Antibody variants against a Chitinophaga sigma factor

The starting design was an antibody Fv modelled against a sigma-70 family RNA polymerase sigma factor from Chitinophaga. All structures and binding outcomes described here were computed, and none was measured.

Target sequence: MDNLKHFKDENALWSAIKDGDAAAFKELYEAYADVLYRYGLRYLKDEDTIKDCIHDLFVDLHRYSRNLSDTVNIRFYLLGAFRRRLHEASKKAAAWKAGVDPEMEFLIEYDTQHLKIADEEQQQTMQQLAVALRQLPARQKEVIYLRYNAELSYEEIASVMKITVPTCRTLAYRAFQQLREQLKQVPVYYLAAVLLALLK

Starting design: VH: EVQLVQSGAEVKKPGSSVKVSCKASGGTSSNYAISWVRQAPGQGLEWMGAIFHNLGTTNYAQKFQGRVTITADESTSTAYMELSSLRSEDTAVYYCARESPSEADRLYWGQGTLVTVSS VL: NFMLTQPHSVSESPGKTVTISCTRSSGSDGGFLVQWYQQRPGSAPTTVIYEDDKRPSGVPDRFSGSIDSSSNSASLTISGLKTEDEADYYCQSIDEETLDMVFGGGTKLTVL

Co-folded model of the target and the binder:
């Protein structure tokens, strides 16, 4: 993230957070609140609940700042902690007293109009991919989103989603398998490059 | 279906650069990558990098980052790989490989270009 | 990054069946797509299997590919072995994190 105003880099920002620096918390919030909010919209439609989860995350971060790890990917840490809060908020809002624990939906919506598309075939590929992404099962959508939008490694994704690394790789593989079924003329290697372009 | 014809063998001195061409015929899809792979004498296949047609991006293996440049000229259906600061261990056969328009993950390979770096 | 490990060499008699393994150094069961290439001496590689188990047109049906999830490996099987199958065989996959193509070290098949 190159939008930091008062700190040299993310390591400097995180060190100040651990020291309880009020300006560091303000800058962290300004740098990551939108990323967290956009991620929250993948889980919930209730924007007030999303905002409450973001607020609570930063309150807890401030409260426990001295207990934070010295080396962390800030994006990974914040997404992991935030995902746990969203999941609990979703369960509470659903009022699941019947003992049902349905898989939470993961929503992917992308506007391809913002992409610079060189030719008509590439434009069709981007549109077809956006449709195919929406049709993926929820866990597969989340793995693809975290890998290509949040740029997490499969180890980091597994930790965020509370699954094993093998399960994470299997979900990614199945996601690609389904995308390729719908995009039959696109090689897997080229599809991965298109995903990077589309989801960023 | 897809045919890839590469430029001829070259003999180079250490410290110089080489640029190998790869001309494709057949195939009408714009959704493909062209990879460059080399093979030193008696050794295995080593991927160097790729260019993604109409996407405007390249991806280089870390080992070659800073020494390799992969480009393409769409008007002539020709891809290029340039390797700079040549060393004797860069002596190898250099292949281009392109994805199939009908059997998407199947690669078609060029005939190979021997580059000899003499010390 | 991960590595693909192949046996250095395998040998078998004509008419018999040989299996060449390709094991991923890190990661999971069958979560990757594997291609297989045949390279005869002095020639460019050619594809014999793509997408784990699919044969390109023109490749004999005695070539087959498979994935073994329990051992995190892929296999190329050649039945009815012929002397013309004597070649080097490479597996290949894509590292989803870096978008690098990764090749196995290669396996020399000798037909005795």
């Amino acid at each position: 993230m190159d939008n930091l105003k008062h700190f040299k880099d993310e390591n400097a920002l995180w060190s100040a957070i651990k020291d309880g620096d009020a300006a560091a918390f303000k800058e962290l919030y300004e740098a990551y609140a939108d990323v967290l909010y956009r991620y929250g919209l993948r889980y919930l439609k209730d924007e007030d609940t999303i905002k409450d989860c973001i607020h609570d995350l930063f309150v807890d971060l401030h409260r426990y700042s001295r207990n934070l790890s010295d080396t962390v990917n800030i994006r990974f840490y914040l997404l992991g902690a935030f995902r746990r809060r969203l999941h609990e908020a979703s369960k509470k809002a659903a009022a699941w007293k019947a003992g049902v624990d349905p898989e939470m939906e993961f929503l992917i919506e992308y506007d391809t109009q913002h992409l610079k598309i060189a030719d008509e075939e590439q434009q069709q590929t981007m549109q077809q991919l956006a449709v195919a992404l929406r049709q993926l099962p929820a866990r597969q959508k989340e793995v693809i989103y975290l890998r290509y939008n949040a740029e997490l490694s499969y180890e980091e994704i597994a930790s965020v989603m509370k699954i094993t690394v093998p399960t994470c790789r299997t979900l990614a593989y199945r996601a690609f398998q389904q995308l390729r079924e719908q995009l039959k003329q696109v090689p897997v290697y080229y599809l991965a490059a298109v995903l990077l372009a589309l989801l960023k | 279906e897809v045919q890839l014809v590469q430029s001829g063998a070259e003999v180079k001195k250490p410290g110089s650069s080489v640029k190998v061409s790869c001309k494709a015929s057949g195939g009408t899809s714009s959704n493909y990558a062209i990879s460059w792979v080399r093979q030193a004498p008696g050794q295995g296949l080593e991927w160097m990098g790729a260019i993604f047609h109409n996407l405007g991006t390249t991806n280089y293996a870390q080992k070659f980052q800073g020494r390799v440049t992969i480009t393409a000229d769409e008007s002539t259906s020709t891809a290029y790989m340039e390797l700079s600061s040549l060393r004797s261990e860069d002596t190898a056969v250099y292949y281009c490989a392109r994805e199939s328009p009908s059997e998407a993950d199947r690669l078609y390979w060029g005939q190979g270009t021997l580059v000899t770096v003499s010390s | 990054n991960f590595m693909l490990t192949q046996p250095h060499s395998v040998s078998e008699s004509p008419g018999k069946t040989v299996t060449i393994s390709c094991t991923r150094s890190s990661g999971s069961d069958g979560g990757f797509l594997v291609q297989w290439y045949q390279q005869r001496p002095g020639s460019a590689p050619t594809t014999v299997i793509y997408e784990d188990d699919k044969r390109p047109s023109g490749v004999p049906d005695r070539f087959s590919g498979s994935i073994d999830s329990s051992s995190n490996s892929a296999s190329l099987t050649i039945s009815g072995l012929k002397t013309e199958d004597e070649a080097d065989y490479y597996c290949q996959s894509i590292d989803e994190e870096t978008l690098d193509m990764v090749f196995g070290g290669g396996t020399k098949l000798t037909v005795l």

The prefixes H: and L: mark the antibody's heavy and light chains, and unprefixed residues belong to the target. Numbering is sequential along each chain and follows no antibody scheme.

The Fv sat over a largely nonpolar stretch of target loop and helix, from Val186 to Leu196. Side chains from both antibody chains gathered around Tyr189, while CDR-H2 lay against Tyr190, Ala193 and Val194, and CDR-H3 covered Pro187 and Val188. Polar contacts bordered this patch: H:Asp105 and L:Glu51 formed salt bridges with Arg180, H:Asn31 hydrogen-bonded to Glu121, and the backbone of CDR-L3 bonded to Arg147. This design served as the first lead, and each variant was made from the current lead and compared with it.

1. H:F52Y added a hydroxyl to the CDR-H2 phenylalanine that rested against Tyr189, Tyr190 and Ala193. Predicted binding was greatly reduced. The variant could not be placed reliably on the target, but a plausible reason was that this snug site offered the hydroxyl neither room nor a hydrogen-bonding partner.

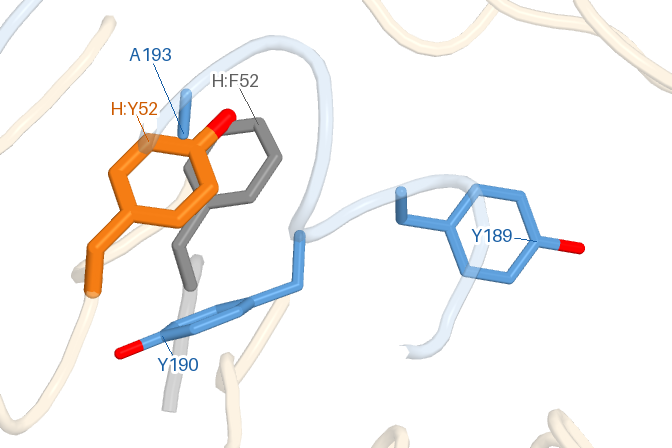
H:F52Y is shown with the old side chain in gray, the new one in orange, and target residues Tyr189, Tyr190 and Ala193 in blue. Each close-up shows one of several predicted models, with close polar atoms joined by dashes; the text counts only contacts that most of the models share.

2. H:F52H exchanged the same phenyl ring, between Tyr189, Tyr190 and Ala193, for an imidazole. A large reduction in predicted binding followed, and the pose was again uncertain. Histidine is smaller and more polar than phenylalanine, so it probably filled the site less well and cost more to strip of water.

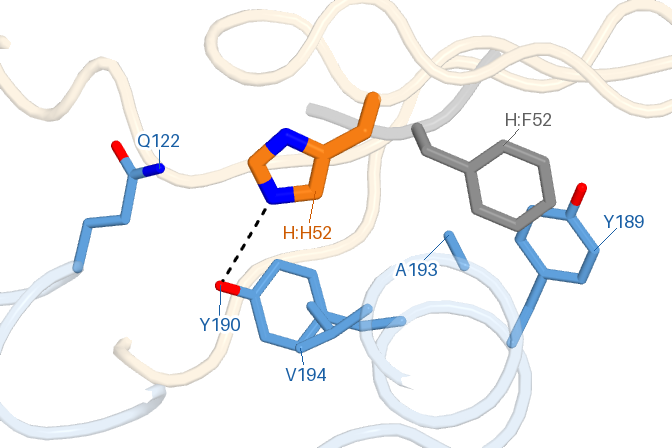
H:F52H appears among Gln122, Tyr189, Tyr190, Ala193 and Val194.

3. H:L55S put serine in place of the CDR-H2 leucine that covered Ala193 and Val194. The mutation sharply reduced predicted binding. No dependable pose emerged, although a short polar side chain would be expected to leave this hydrophobic face of the helix uncovered.

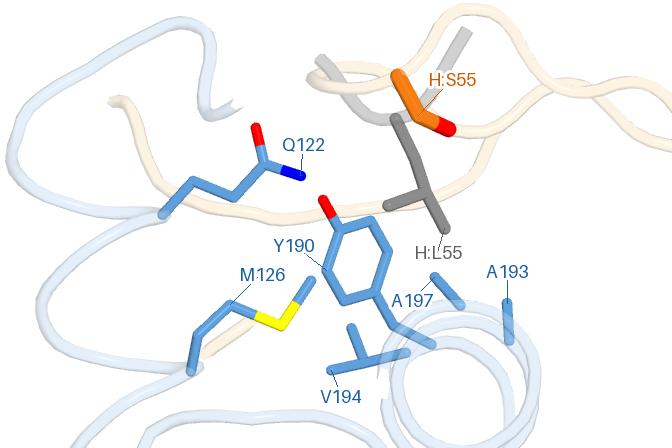
The H:L55S variant is laid onto the lead's pose near Met126, Tyr190, Ala193 and Val194.

4. H:A33W introduced tryptophan in CDR-H1, where an alanine methyl group had touched Tyr189. Predicted binding was much reduced, and the new contacts could not be established. The indole probably demanded space that the target's tyrosine already occupied.

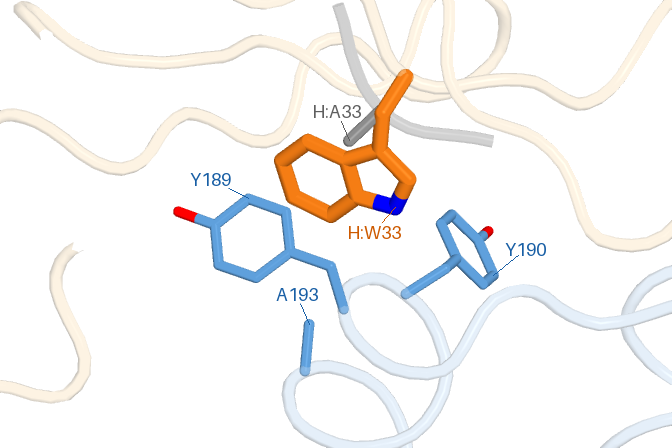
The H:A33W variant is superimposed on the lead's pose beside Tyr189, Tyr190 and Ala193.

5. L:I94V removed one carbon from a CDR-L3 side chain that also met Tyr189. Predicted binding was essentially unchanged, and the lead kept its isoleucine. Valine still reached Tyr189, which suggested that the extra carbon contributed little.

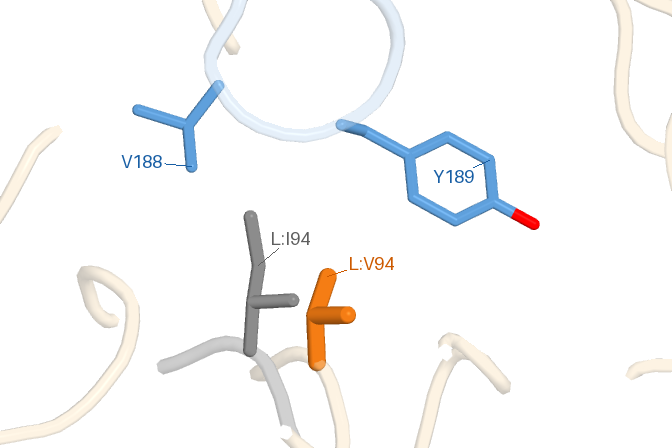
L:I94V is drawn next to Val188 and Tyr189.

6. H:D105Y replaced the CDR-H3 aspartate that paired with Arg180, leaned on Val188 and hydrogen-bonded to that valine's backbone. This left predicted binding about the same, and the mutation was not retained. Tyrosine kept the Val188 packing but lost the polar bonds. Elsewhere, H:Asn54 met Ala118 and H:Glu99 bonded to the Tyr189 backbone. These gains may have offset the losses, or the salt bridge may have been worth little.

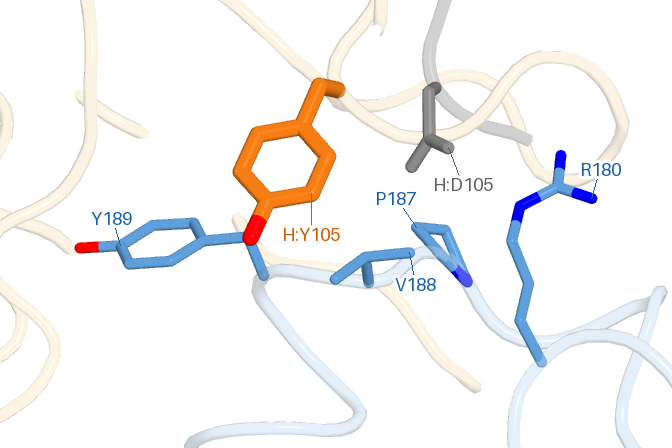
H:D105Y is seen with Arg180, Pro187, Val188 and Tyr189.

7. H:Y32I placed isoleucine at a CDR-H1 position whose tyrosine only grazed Tyr190. Predicted binding was reduced, and no trustworthy pose was obtained. So marginal a contact did not explain the result; the aromatic ring may instead have supported the shape of its own loop.

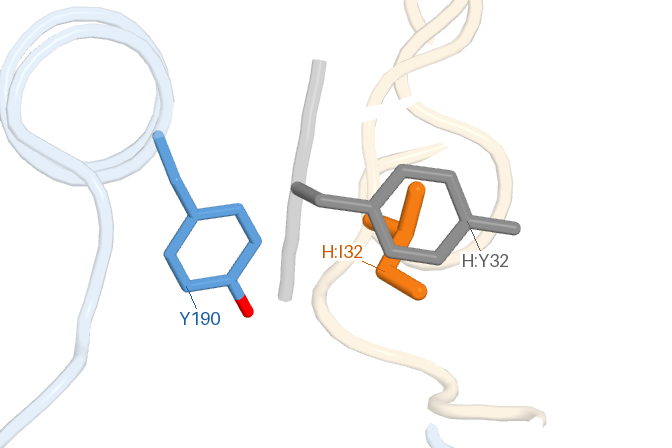
H:Y32I is shown alongside Tyr190.

8. L:L33F enlarged a CDR-L1 leucine whose contact with the target was confined to Val188. Predicted binding improved, and this variant became the current lead. Phenylalanine held on to Val188 and extended to Tyr173, Phe176 and Gln177 on a neighbouring helix, while H:Ser30 settled against Glu121 and H:Asn54 against Ala118. The broad ring probably helped by covering aromatic surface that leucine had not reached.

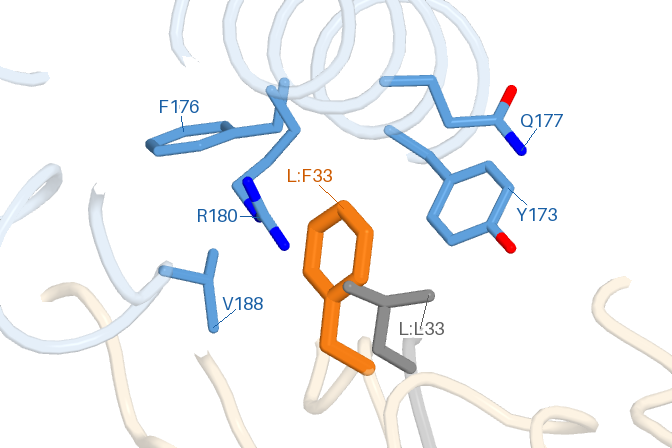
L:L33F appears with Tyr173, Phe176, Gln177, Arg180 and Val188.

9. H:A50F, made in the lead now carrying L:Phe33, added a ring to the CDR-H2 alanine that abutted Tyr189. Predicted binding was severely reduced, with no reliable placement on the target. As at H:Ala33, crowding was the likely cause: small residues can form the floor of a pocket, which a large one would fill.

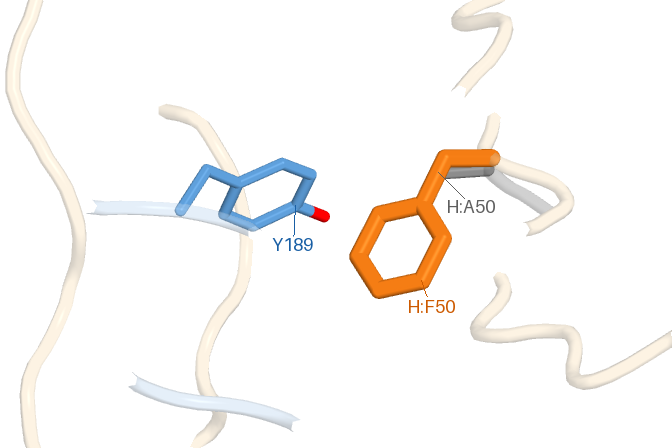
The H:A50F variant is overlaid on the lead's pose next to Tyr189.

10. L:G30M gave a side chain to a CDR-L1 glycine that lay just within reach of Tyr154 and Arg169. There was no appreciable change in predicted binding, so glycine stayed. Methionine found no lasting contact with the target and apparently added nothing at this edge of the interface.

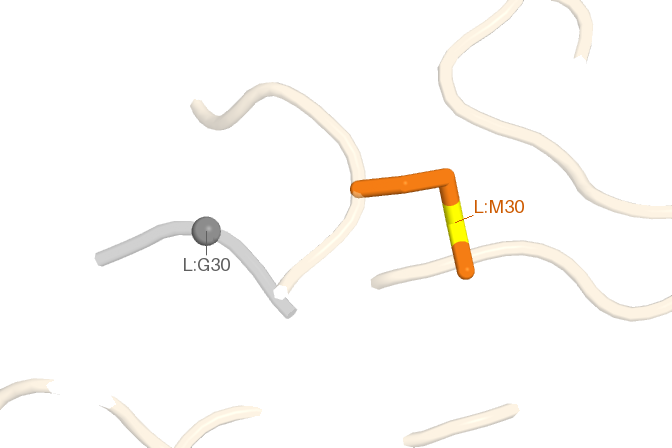
L:G30M is shown with the lead laid onto the variant's pose and no target residue near enough to draw.

11. L:L99Y substituted tyrosine for the CDR-L3 leucine that touched Ala192 and bonded through its backbone to Tyr189. The result was strongly reduced predicted binding. Tyrosine preserved those contacts and reached Arg147 and Tyr148, and L:Glu96 gained a salt bridge to Arg169, but L:Phe33 lost Tyr173 and Gln177. The bulkier residue may have shifted the light chain, trading well-fitted packing for less useful contacts.

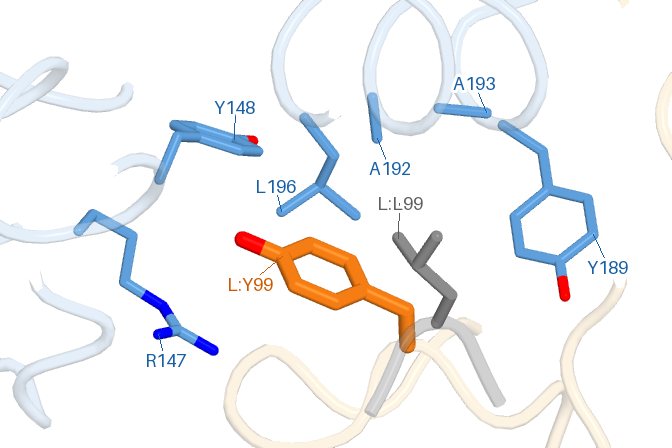
L:L99Y is drawn among Arg147, Tyr148, Tyr189, Ala192, Ala193 and Leu196.

12. L:E97L exchanged a CDR-L3 glutamate, which lay against Arg147, for leucine. The mutation improved predicted binding and joined L:L33F in the current lead. Leucine contacted Arg147, Tyr148 and Glu151. Nearby, L:Asp29 met Arg147 and L:Phe32 met Tyr154 and Ala172, although the L:Glu96 backbone lost its bond to Arg147. Leucine probably suited the tyrosine ring and the aliphatic stem of the arginine, and it may also have relieved repulsion from Glu151.

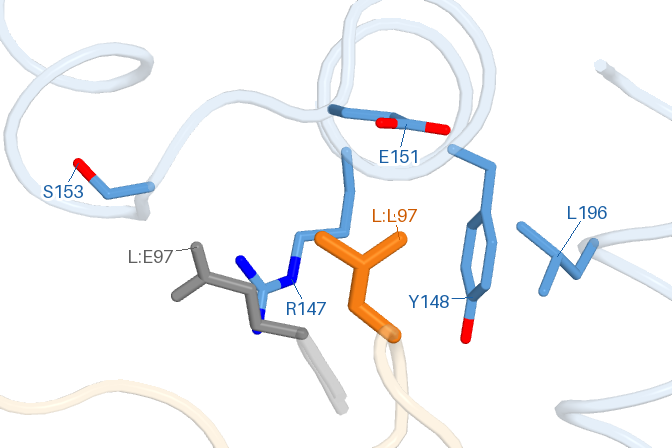
L:E97L is seen beside Arg147, Tyr148, Glu151, Ser153 and Leu196.

13. H:N31R put a long, positive side chain in CDR-H1, where asparagine had hydrogen-bonded to Glu121 and Thr125 and touched Val186 and Tyr190. Predicted binding stayed roughly level, and the lead was kept. Arginine retained all but the Glu121 contact and bonded to Gln128 and the Leu183 backbone, while L:Phe32 reached Arg169. However, H:Ser29 and H:Ser30 lost hydrogen bonds to the acidic patch of Asp119 and Glu121, so one polar network seemingly replaced another of similar value.

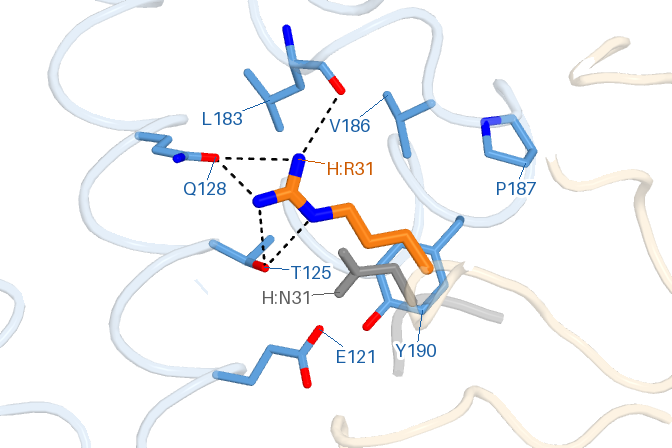
H:N31R appears with Glu121, Thr125, Gln128, Leu183, Val186 and Tyr190.

14. L:I94E brought a negative charge to the CDR-L3 position where isoleucine now touched both Val188 and Tyr189. The variant was about unchanged in predicted binding and was not carried forward. Glutamate kept only the Tyr189 contact, and L:Glu96 lost its salt bridge to Arg147 and its hold on Tyr154. Together with the valine variant, this suggested a tolerant position, though the contacts did not explain why the losses cost so little.

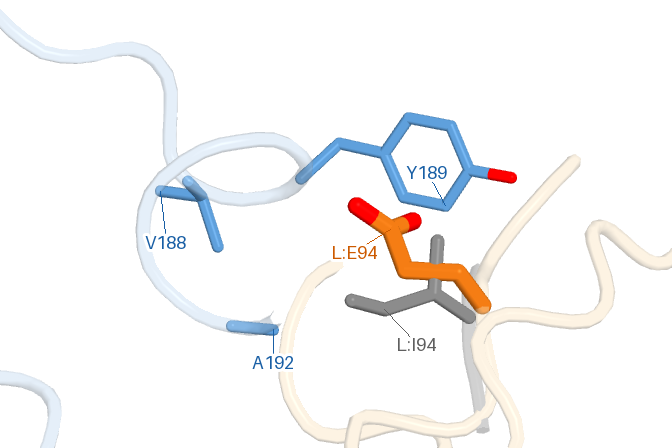
L:I94E is shown near Val188, Tyr189 and Ala192.

15. H:E99Y changed the CDR-H3 glutamate resting on Pro187 to tyrosine. Predicted binding hardly moved, and glutamate remained in the lead. The ring touched both Pro187 and Tyr189, and the light chain gained contacts with Arg169 and Val188. Other heavy-chain residues lost packing against Ala118, Val186 and Val188, which may have cancelled any benefit.

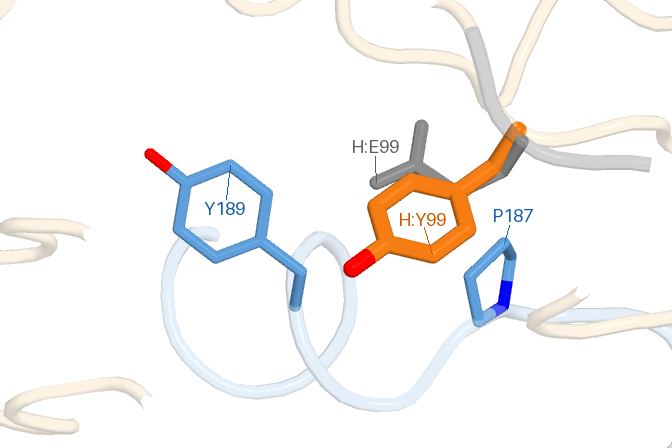
H:E99Y is drawn with Pro187 and Tyr189.

16. H:F52L replaced the ring lying against Tyr189, Tyr190 and Ala193 with a branched aliphatic group. Predicted binding was reduced by a wide margin, and the current lead stood. Leucine touched the same residues, but its surroundings rearranged: H:Asn54 lost contacts with Ala118 and Gln122, H:Asn31 moved its packing from Val186 to Glu121, and new hydrogen bonds formed to Tyr189 and Tyr190. With tyrosine and histidine also disfavoured, the site appeared to need both the flat shape and the nonpolar character of phenylalanine.

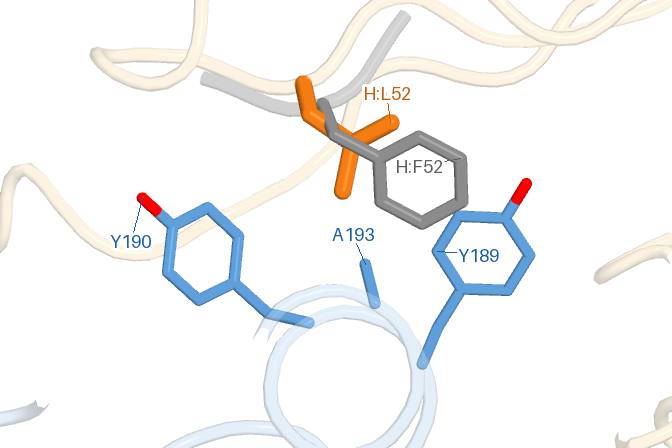
H:F52L is seen against Tyr189, Tyr190 and Ala193.

The best design overall carried L:L33F and L:E97L. Its predicted binding was greatly improved over that of the start, and its interface was modelled with moderate confidence.

Final design: VH: EVQLVQSGAEVKKPGSSVKVSCKASGGTSSNYAISWVRQAPGQGLEWMGAIFHNLGTTNYAQKFQGRVTITADESTSTAYMELSSLRSEDTAVYYCARESPSEADRLYWGQGTLVTVSS VL: NFMLTQPHSVSESPGKTVTISCTRSSGSDGGFFVQWYQQRPGSAPTTVIYEDDKRPSGVPDRFSGSIDSSSNSASLTISGLKTEDEADYYCQSIDELTLDMVFGGGTKLTVL

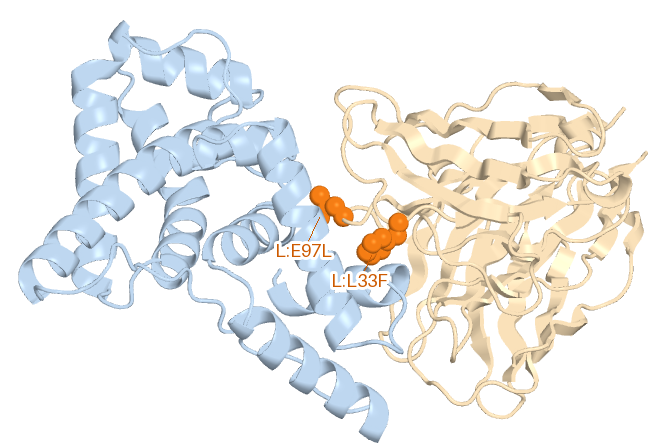
The whole final complex is shown with the target in pale blue, the antibody in pale orange, and the side chains introduced by L:L33F and L:E97L as orange spheres.

The predictions favoured a binder that fitted closely around Tyr189 and covered the adjoining helix face of Tyr190, Ala192, Ala193 and Val194. That fit appeared to call for small side chains at H:Ala33 and H:Ala50, an unsubstituted phenyl ring at H:Phe52, and aliphatic packing from H:Leu55 and L:Leu99. Beside this core, the favoured additions were an aromatic ring at L:Phe33, spanning Val188 and the Tyr173 to Gln177 surface, and an uncharged, nonpolar side chain at L:Leu97, facing Arg147, Tyr148 and Glu151.

The same predictions argued against bulky residues at either alanine, tyrosine in place of L:Leu99, a short polar residue in place of H:Leu55, and even conservative replacements of H:Phe52. H:Tyr32 was also better kept, despite its slight contact. The mutations tried at H:Asn31, H:Glu99, H:Asp105, L:Gly30 and L:Ile94 were tolerated without gain. Overall, modelled binding benefited most from leaving the Tyr189 pocket intact and extending nonpolar packing from the light chain.